Biochemist: The binder covers a long, helical face of a methyl-accepting chemotaxis protein from Shewanella psychrophila. The target sequence is: MIGYSEETVAKSHQVSEELKNIAISLSEISLMSHQISEAASEQLTAGEDSAIRIVNISETAENTASVSHSSHATSAQIQLLTMNLEKEVQKFAI
The starting minibinder is: SPPWLKKLAKKLAKKVAKHEKQNKKLEKLVAELTGDEETVTTIKTATTKTTTPAKKLIKLLMS

Predicted starting complex, target first:
């Protein structure tokens, strides 16, 4: 019984740590997507490659950044569920 | 696409792969901790929402 509660608390902390890592990777994807959008806009100014391809690249990059940003809300929801479960388990520990 | 854009696509692909691996690990941890299939589905859906446009962008840059 005590070992089960300790294992559950340890798994809760692993979930919390993994959510922090996921938030970092979401931020990295968002930043990279913004850099790609900016680079694509500079290509339009320089007159390289076809304008249609560059507009598609820029629009897709902005969409990727927007969705990556919105995914932080889902991570926050999972964190709250995990914290609530940890509290429920702690009620029966020891 | 110019070589520098393809280089950015490869970097983004590495970030996407890392994100997918982290989310698969999270799915396993949440399933073991909670047994809540609804939460696991939420993680899968959020991962797909993020990775789908990122993979489309990579394909555009690599073509």
């Amino acid at each position: 019984m005590i070992g089960y509660s300790e294992e559950t608390v340890a798994k809760s902390h692993q979930v919390s740590e993994e959510l922090k890592n996921i938030a970092i990777s979401l931020s990295e994807i968002s930043l990279m997507s913004h850099q790609i959008s900016e680079a694509a806009s500079e290509q339009l100014t320089a007159g390289e490659d076809s304008a249609i391809r560059i507009v598609n690249i820029s629009e897709t990059a902005e969409n990727t950044a927007s969705v990556s940003h919105s995914s932080h809300a889902t991570s926050a929801q999972i964190q709250l569920l995990t914290m609530n479960l940890e509290k429920e388990v702690q009620k029966f520990a020891i | 696409s110019p070589p520098w854009l393809k280089k950015l696509a490869k970097k983004l692909a590495k970030k996407v792969a890392k994100h997918e691996k982290q989310n698969k690990k999270l799915e396993k941890l949440v399933a073991e901790l909670t047994g809540d299939e609804e939460t696991v589905t939420t993680i899968k859906t959020a991962t797909t929402k993020t990775t789908t446009p990122a993979k489309k962008l990579i394909k555009l840059l690599m073509s």
What lies on that face?

Structural biologist: A nonpolar strip, including the target's V15, I22, I29, M32, I36 and I57, edged by polar and charged residues. The binder lays two helices along it. Every structure and effect here is computed, with no experimental confirmation.

Biochemist: Does L to R at binder position 5 improve predicted binding?

Structural biologist: No, it makes it worse. L5, in the first helix, has no steady target contact, and the mutant cannot be placed reliably, so contacts don't explain the decline.

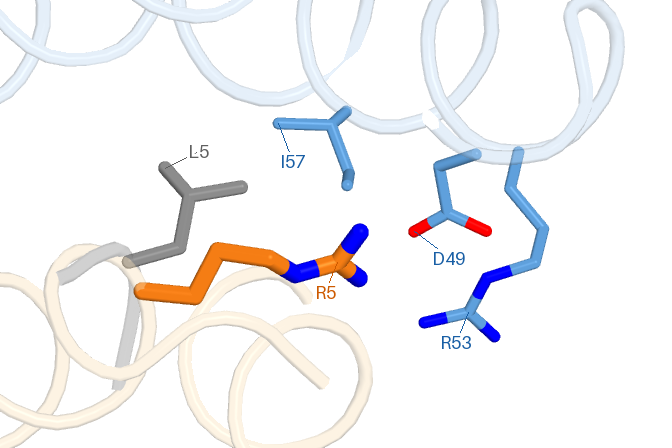
L to R at position 5, overlaid on the earlier pose near target D49, R53 and I57, with the old side chain gray, the new orange and the target blue. Only one of the repeated predictions is pictured each time, with dashes for its possible hydrogen bonds; the text counts only contacts that most of the models share.

Biochemist: Is modelled binding lower or higher after L to I at position 57?

Structural biologist: Lower. This second-helix leucine nestles among target I36, I57, T60 and A61. The mutant's placement is uncertain, but isoleucine branches nearer the backbone and may fit that hollow poorly.

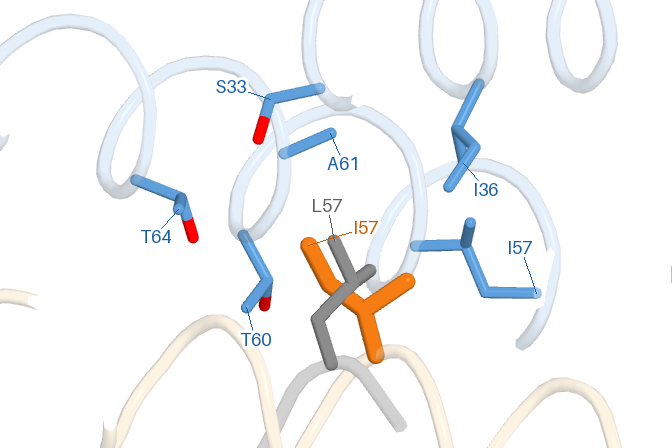
L to I at position 57, with target I36, I57, T60 and A61.

Biochemist: Should I expect L to V at both positions 12 and 33 to boost binding?

Structural biologist: No, expect a steep decline. L12 touches target I29 and M32, while L33 meets target T8, K11, S12 and L85. No dependable pose emerges. Shorter side chains could leave gaps, but the pair doesn't reveal which matters.

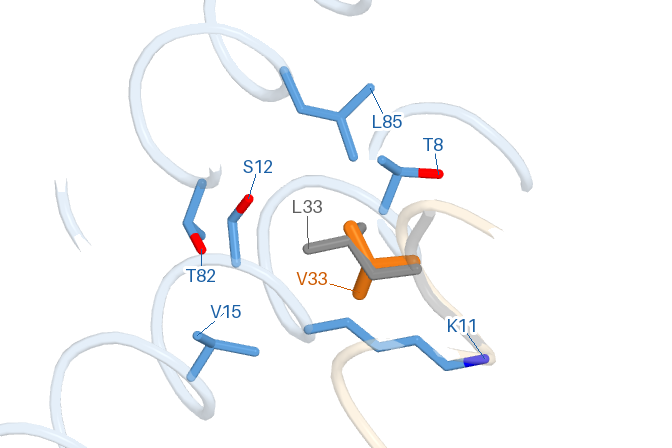
L to V at position 33, overlaid on the earlier pose near target T8, K11, S12 and L85.

Biochemist: Does L to R at position 33 make a better binder?

Structural biologist: No, a far worse one is predicted, with no trustworthy pose. Arginine presumably clashes electrostatically with target K11 and suits the nonpolar L85 poorly.

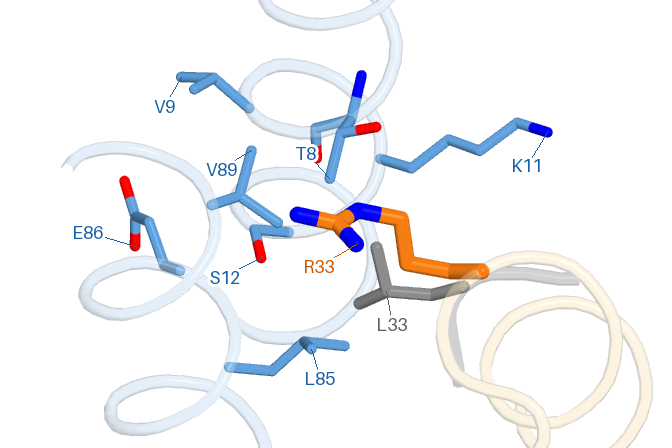
L to R at position 33, overlaid on the earlier pose near target K11, S12 and L85.

Biochemist: Is L to N at position 29 tolerated without loss of affinity?

Structural biologist: No, predicted affinity drops. L29 rests against target Q14 and V15. The mutant's pose is unresolved, but a small polar amide probably covers that patch less well.

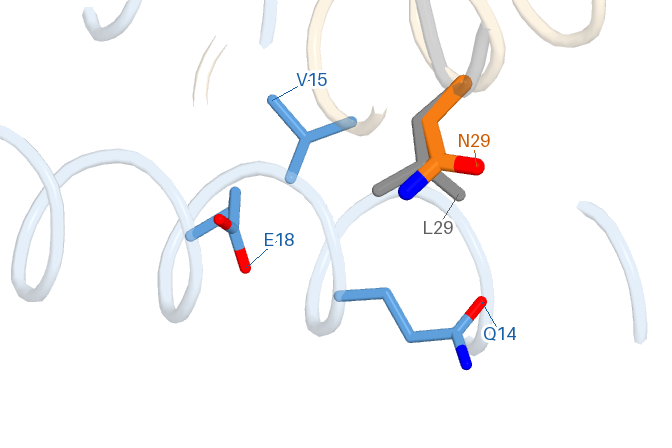
L to N at position 29, overlaid on the earlier pose near target Q14, V15 and E18.

Biochemist: I'm thinking about E to K at position 32. Worth it?

Structural biologist: Probably not; binding is predicted to fall. E32 forms a salt bridge with target K11. The mutant has no reliable placement, but lysine would plausibly turn attraction into repulsion.

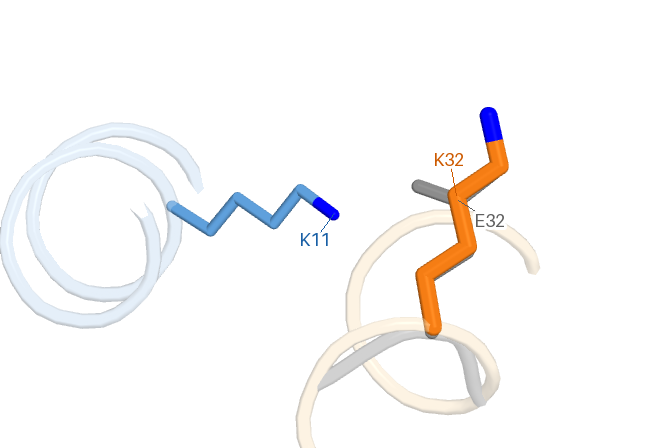
E to K at position 32, with target K11.

Biochemist: Do N to A at position 23 and A to N at position 46 improve binding?

Structural biologist: Yes, in the prediction, and this becomes the best design so far. Position 23 goes from resting on target I22 to grazing it. N46 keeps alanine's contact with target T74 and adds hydrogen bonds to S71's side chain and backbone. Binder K49 gains target V67, while binder I43 loosens from I78. The new bonds may help, though neither mutation is isolated.

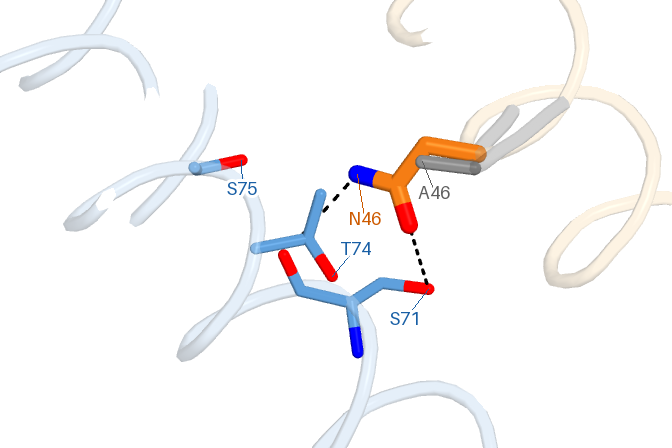
A to N at position 46, with target S71, T74 and S75.

Biochemist: On that design, is predicted binding lower or higher after L to R at position 5?

Structural biologist: Much lower. L5 only brushes target A39 and Q43, and the mutant's position is uncertain, leaving so large a drop unexplained.

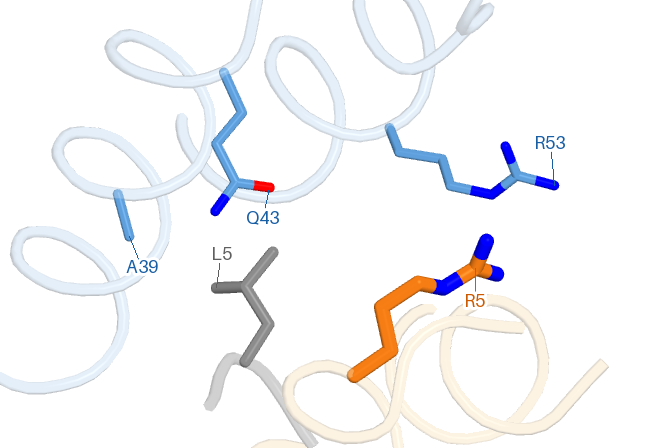
L to R at position 5, with target A39, Q43 and R53.

Biochemist: Should I expect a boost from L to F at position 61?

Structural biologist: No, expect a sharp decline. L61 sits against target I36 and I57. There is no convincing pose with phenylalanine, whose rigid ring may be too bulky here.

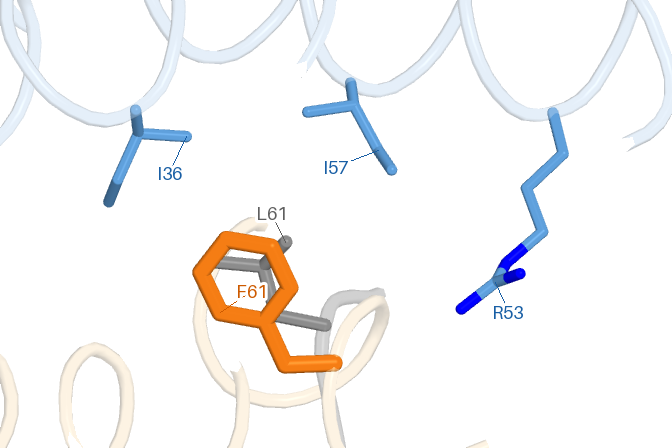
L to F at position 61, with target I36, R53 and I57.

Biochemist: Does P to A at position 53 make a better binder?

Structural biologist: Yes, the model says so, and we carry it forward. Both residues touch target T64 and hydrogen-bond to it through the backbone. Elsewhere, binder H19 and Q22 gain target I22 and binder L33 gains V15, while binder K49 and L57 lose target V67 and I57, respectively. Removing a mid-helix proline may let the binder settle better.

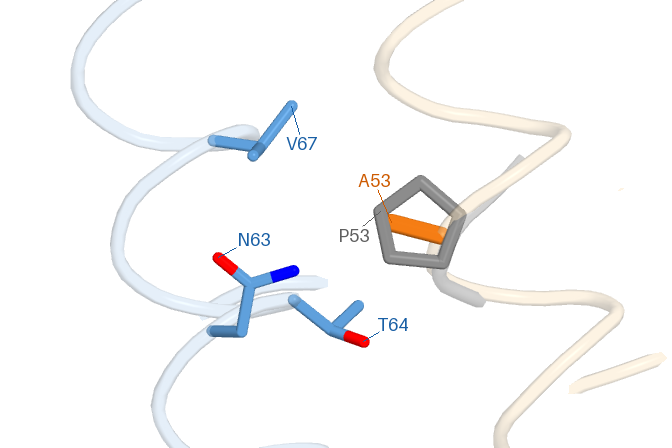
P to A at position 53, with target N63, T64 and V67.

Biochemist: Are K to S at position 56 and L to M at position 57 tolerated together?

Structural biologist: No, computed affinity falls. Serine scarcely reaches target T60, which lysine lay against. Methionine keeps leucine's contacts with target I36, T60 and A61 and adds S33 and T64. Touching more residues needn't mean fitting better, though either mutation could be responsible.

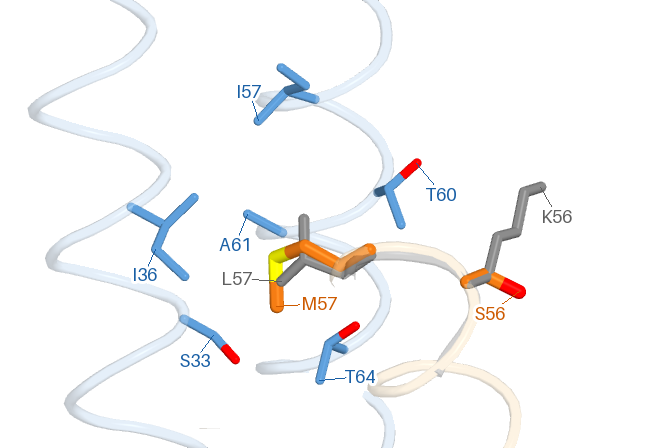
K to S at position 56 and L to M at position 57, with target S33, I36, T60, A61 and T64.

Biochemist: What about L to R at position 5, now with A53 present? Worth it?

Structural biologist: Probably, yes. A gain is predicted, making this the best design so far. Where leucine had no steady partner, R5 forms a salt bridge with target D49, despite the like-charged R53 nearby. Binder W4 gains target A40, binder A53 gains V67, and binder S63 loses its backbone hydrogen bond to R53. Since this mutation hurt twice before, the bridge may depend on how the rest of the binder sits.

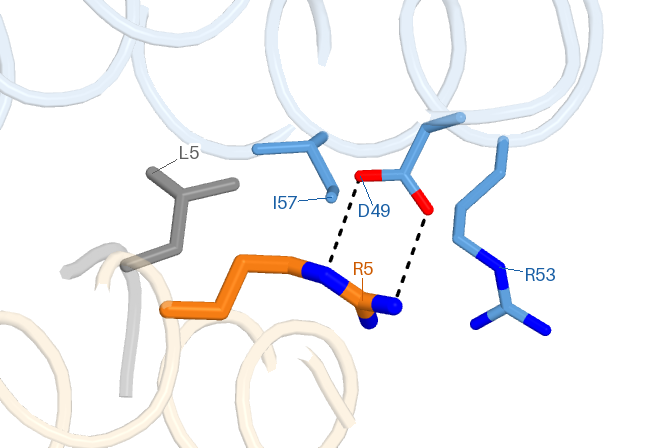
L to R at position 5, with target D49, R53 and I57.

Biochemist: Does L to E at position 29 improve predicted binding?

Structural biologist: No, it makes it far worse. Glutamate loses the hold on target Q14 and V15, and the salt bridge from binder K18 to target E28 goes too, as does W4's contact with A40. A charge likely suits this partly nonpolar patch badly.

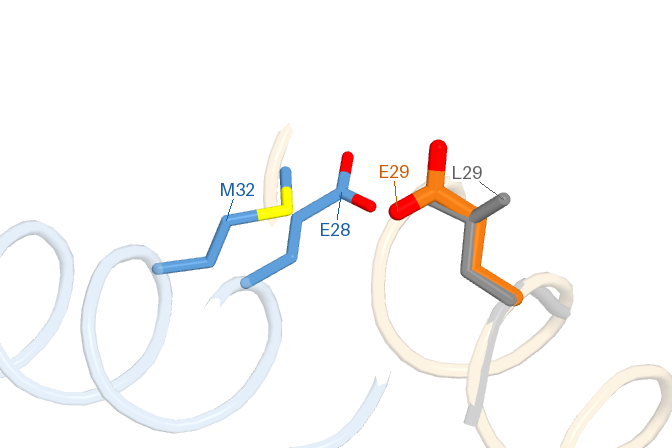
L to E at position 29, with the old binder overlaid on the new pose, near target E28 and M32.

Biochemist: Is modelled binding lower or higher after K to Q at position 11 and K to D at position 56?

Structural biologist: Much lower, with no settled pose. The lysines lean on target M32 and T60, respectively. Their long hydrocarbon stems or their charges may matter, but the effects can't be separated.

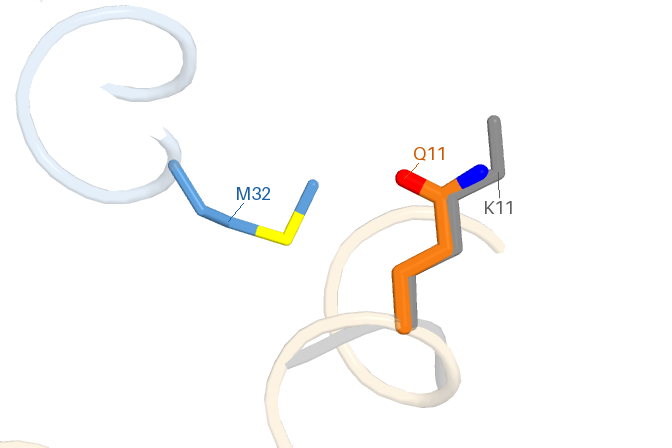
K to Q at position 11, overlaid on the earlier pose near target M32.

Biochemist: Should I expect L to F at position 29 to boost binding?

Structural biologist: No, expect a large decline. The ring keeps target Q14 but loses V15. Binder K25 also loses its salt bridge to target E18, N46 its bond to the S71 backbone, and W4 its contact with A40. Taken with asparagine and glutamate, this suggests both leucine's shape and its nonpolar character count.

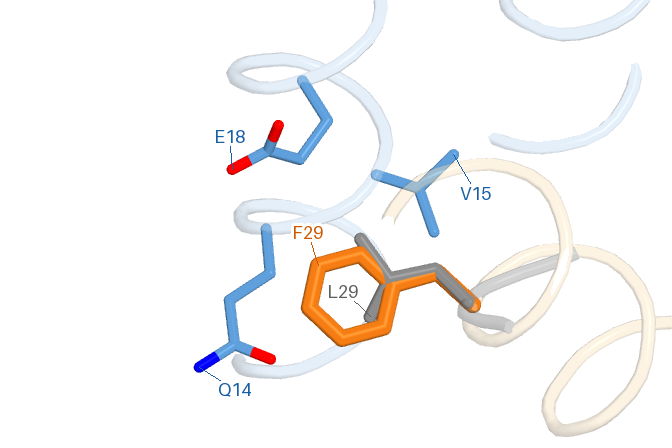
L to F at position 29, with the old binder overlaid on the new pose, near target Q14, V15 and E18.

Biochemist: Does L to V at position 33, alone, make a better binder?

Structural biologist: No, it's predicted to be about the same, so leucine stays. Valine gives up target L85 but keeps K11, S12 and V15. That casts suspicion on position 12 in the earlier double mutant, although the background differs.

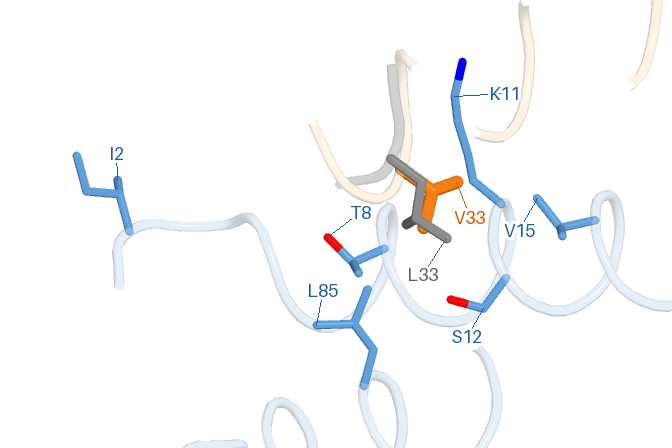
L to V at position 33, with target K11, S12, V15 and L85.

Biochemist: Is I to A at position 43 tolerated without loss of affinity?

Structural biologist: No, predicted affinity declines. Both side chains merely skim target I78. Binder N46 gains a hydrogen bond to target S75, while binder Q22 loses I22. These contacts don't clearly explain it; isoleucine may support the binder's own fold.

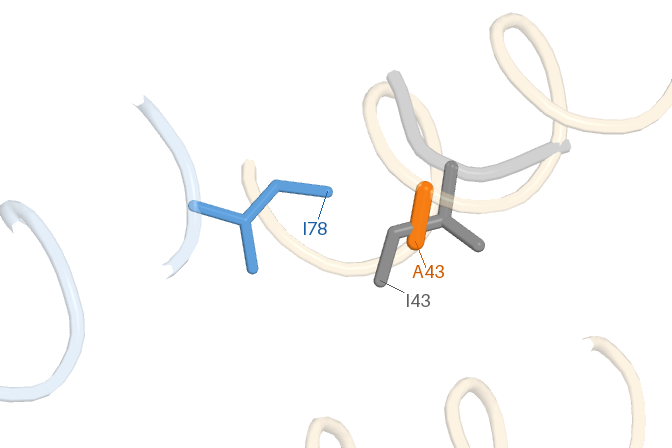
I to A at position 43, with target I78.

Biochemist: I'm considering L to Y at position 26 with T to R at position 39. Worth it?

Structural biologist: Probably not; binding is predicted to fall steeply. L26 fits against target E18 and L19, and T39 against I78. The mutant cannot be placed with confidence, and either larger side chain might crowd the interface.

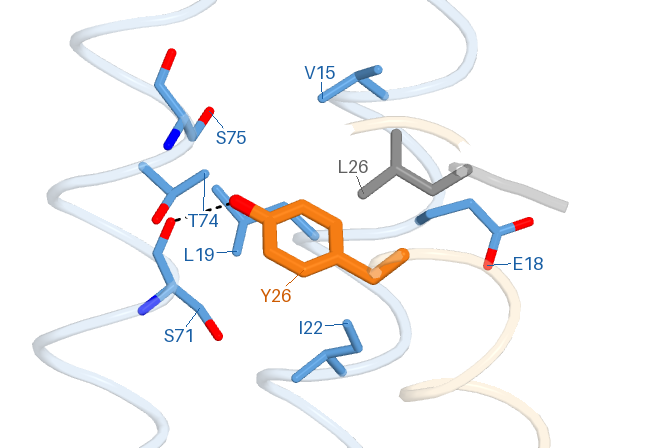
L to Y at position 26, with target V15, E18, L19 and I22.

Biochemist: Which design is best overall, and what does this target want?

Structural biologist: The one with L to R at position 5, N to A at 23, A to N at 46 and P to A at 53, predicted to bind far better than the start: SPPWRKKLAKKLAKKVAKHEKQAKKLEKLVAELTGDEETVTTIKTNTTKTTTAAKKLIKLLMS

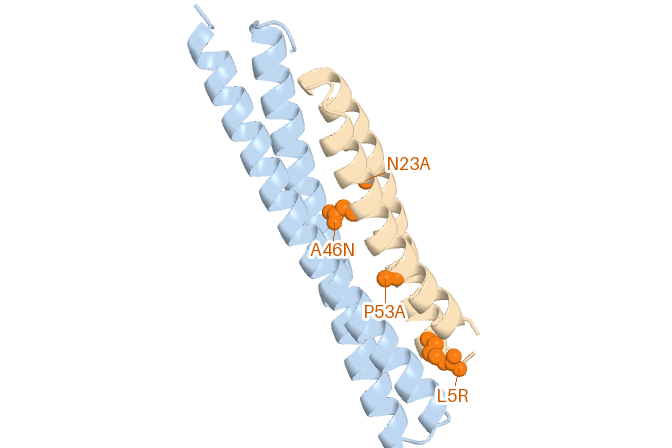
The final complex, target pale blue and binder pale orange, with side chains that differ from the start as orange spheres.

Structural biologist: The predictions favor leucines along the nonpolar strip, clearly at binder positions 29, 57 and 61, and less certainly at 12 and 26. Position 33 accepts leucine or valine, and 43 prefers isoleucine to alanine. Untested W4, L8, H19 and Q22 also line the interface.

At the edges, they favor binder E32 opposite target K11, and N46, introduced with A23, beside target S71. Alanine beats proline at binder position 53, and only with it does R5, facing target D49, help. They disfavor aromatic rings at binder positions 29 and 61, polar residues at 29, isoleucine at 57, and positive charge at 32 or 33, next to the target's K11.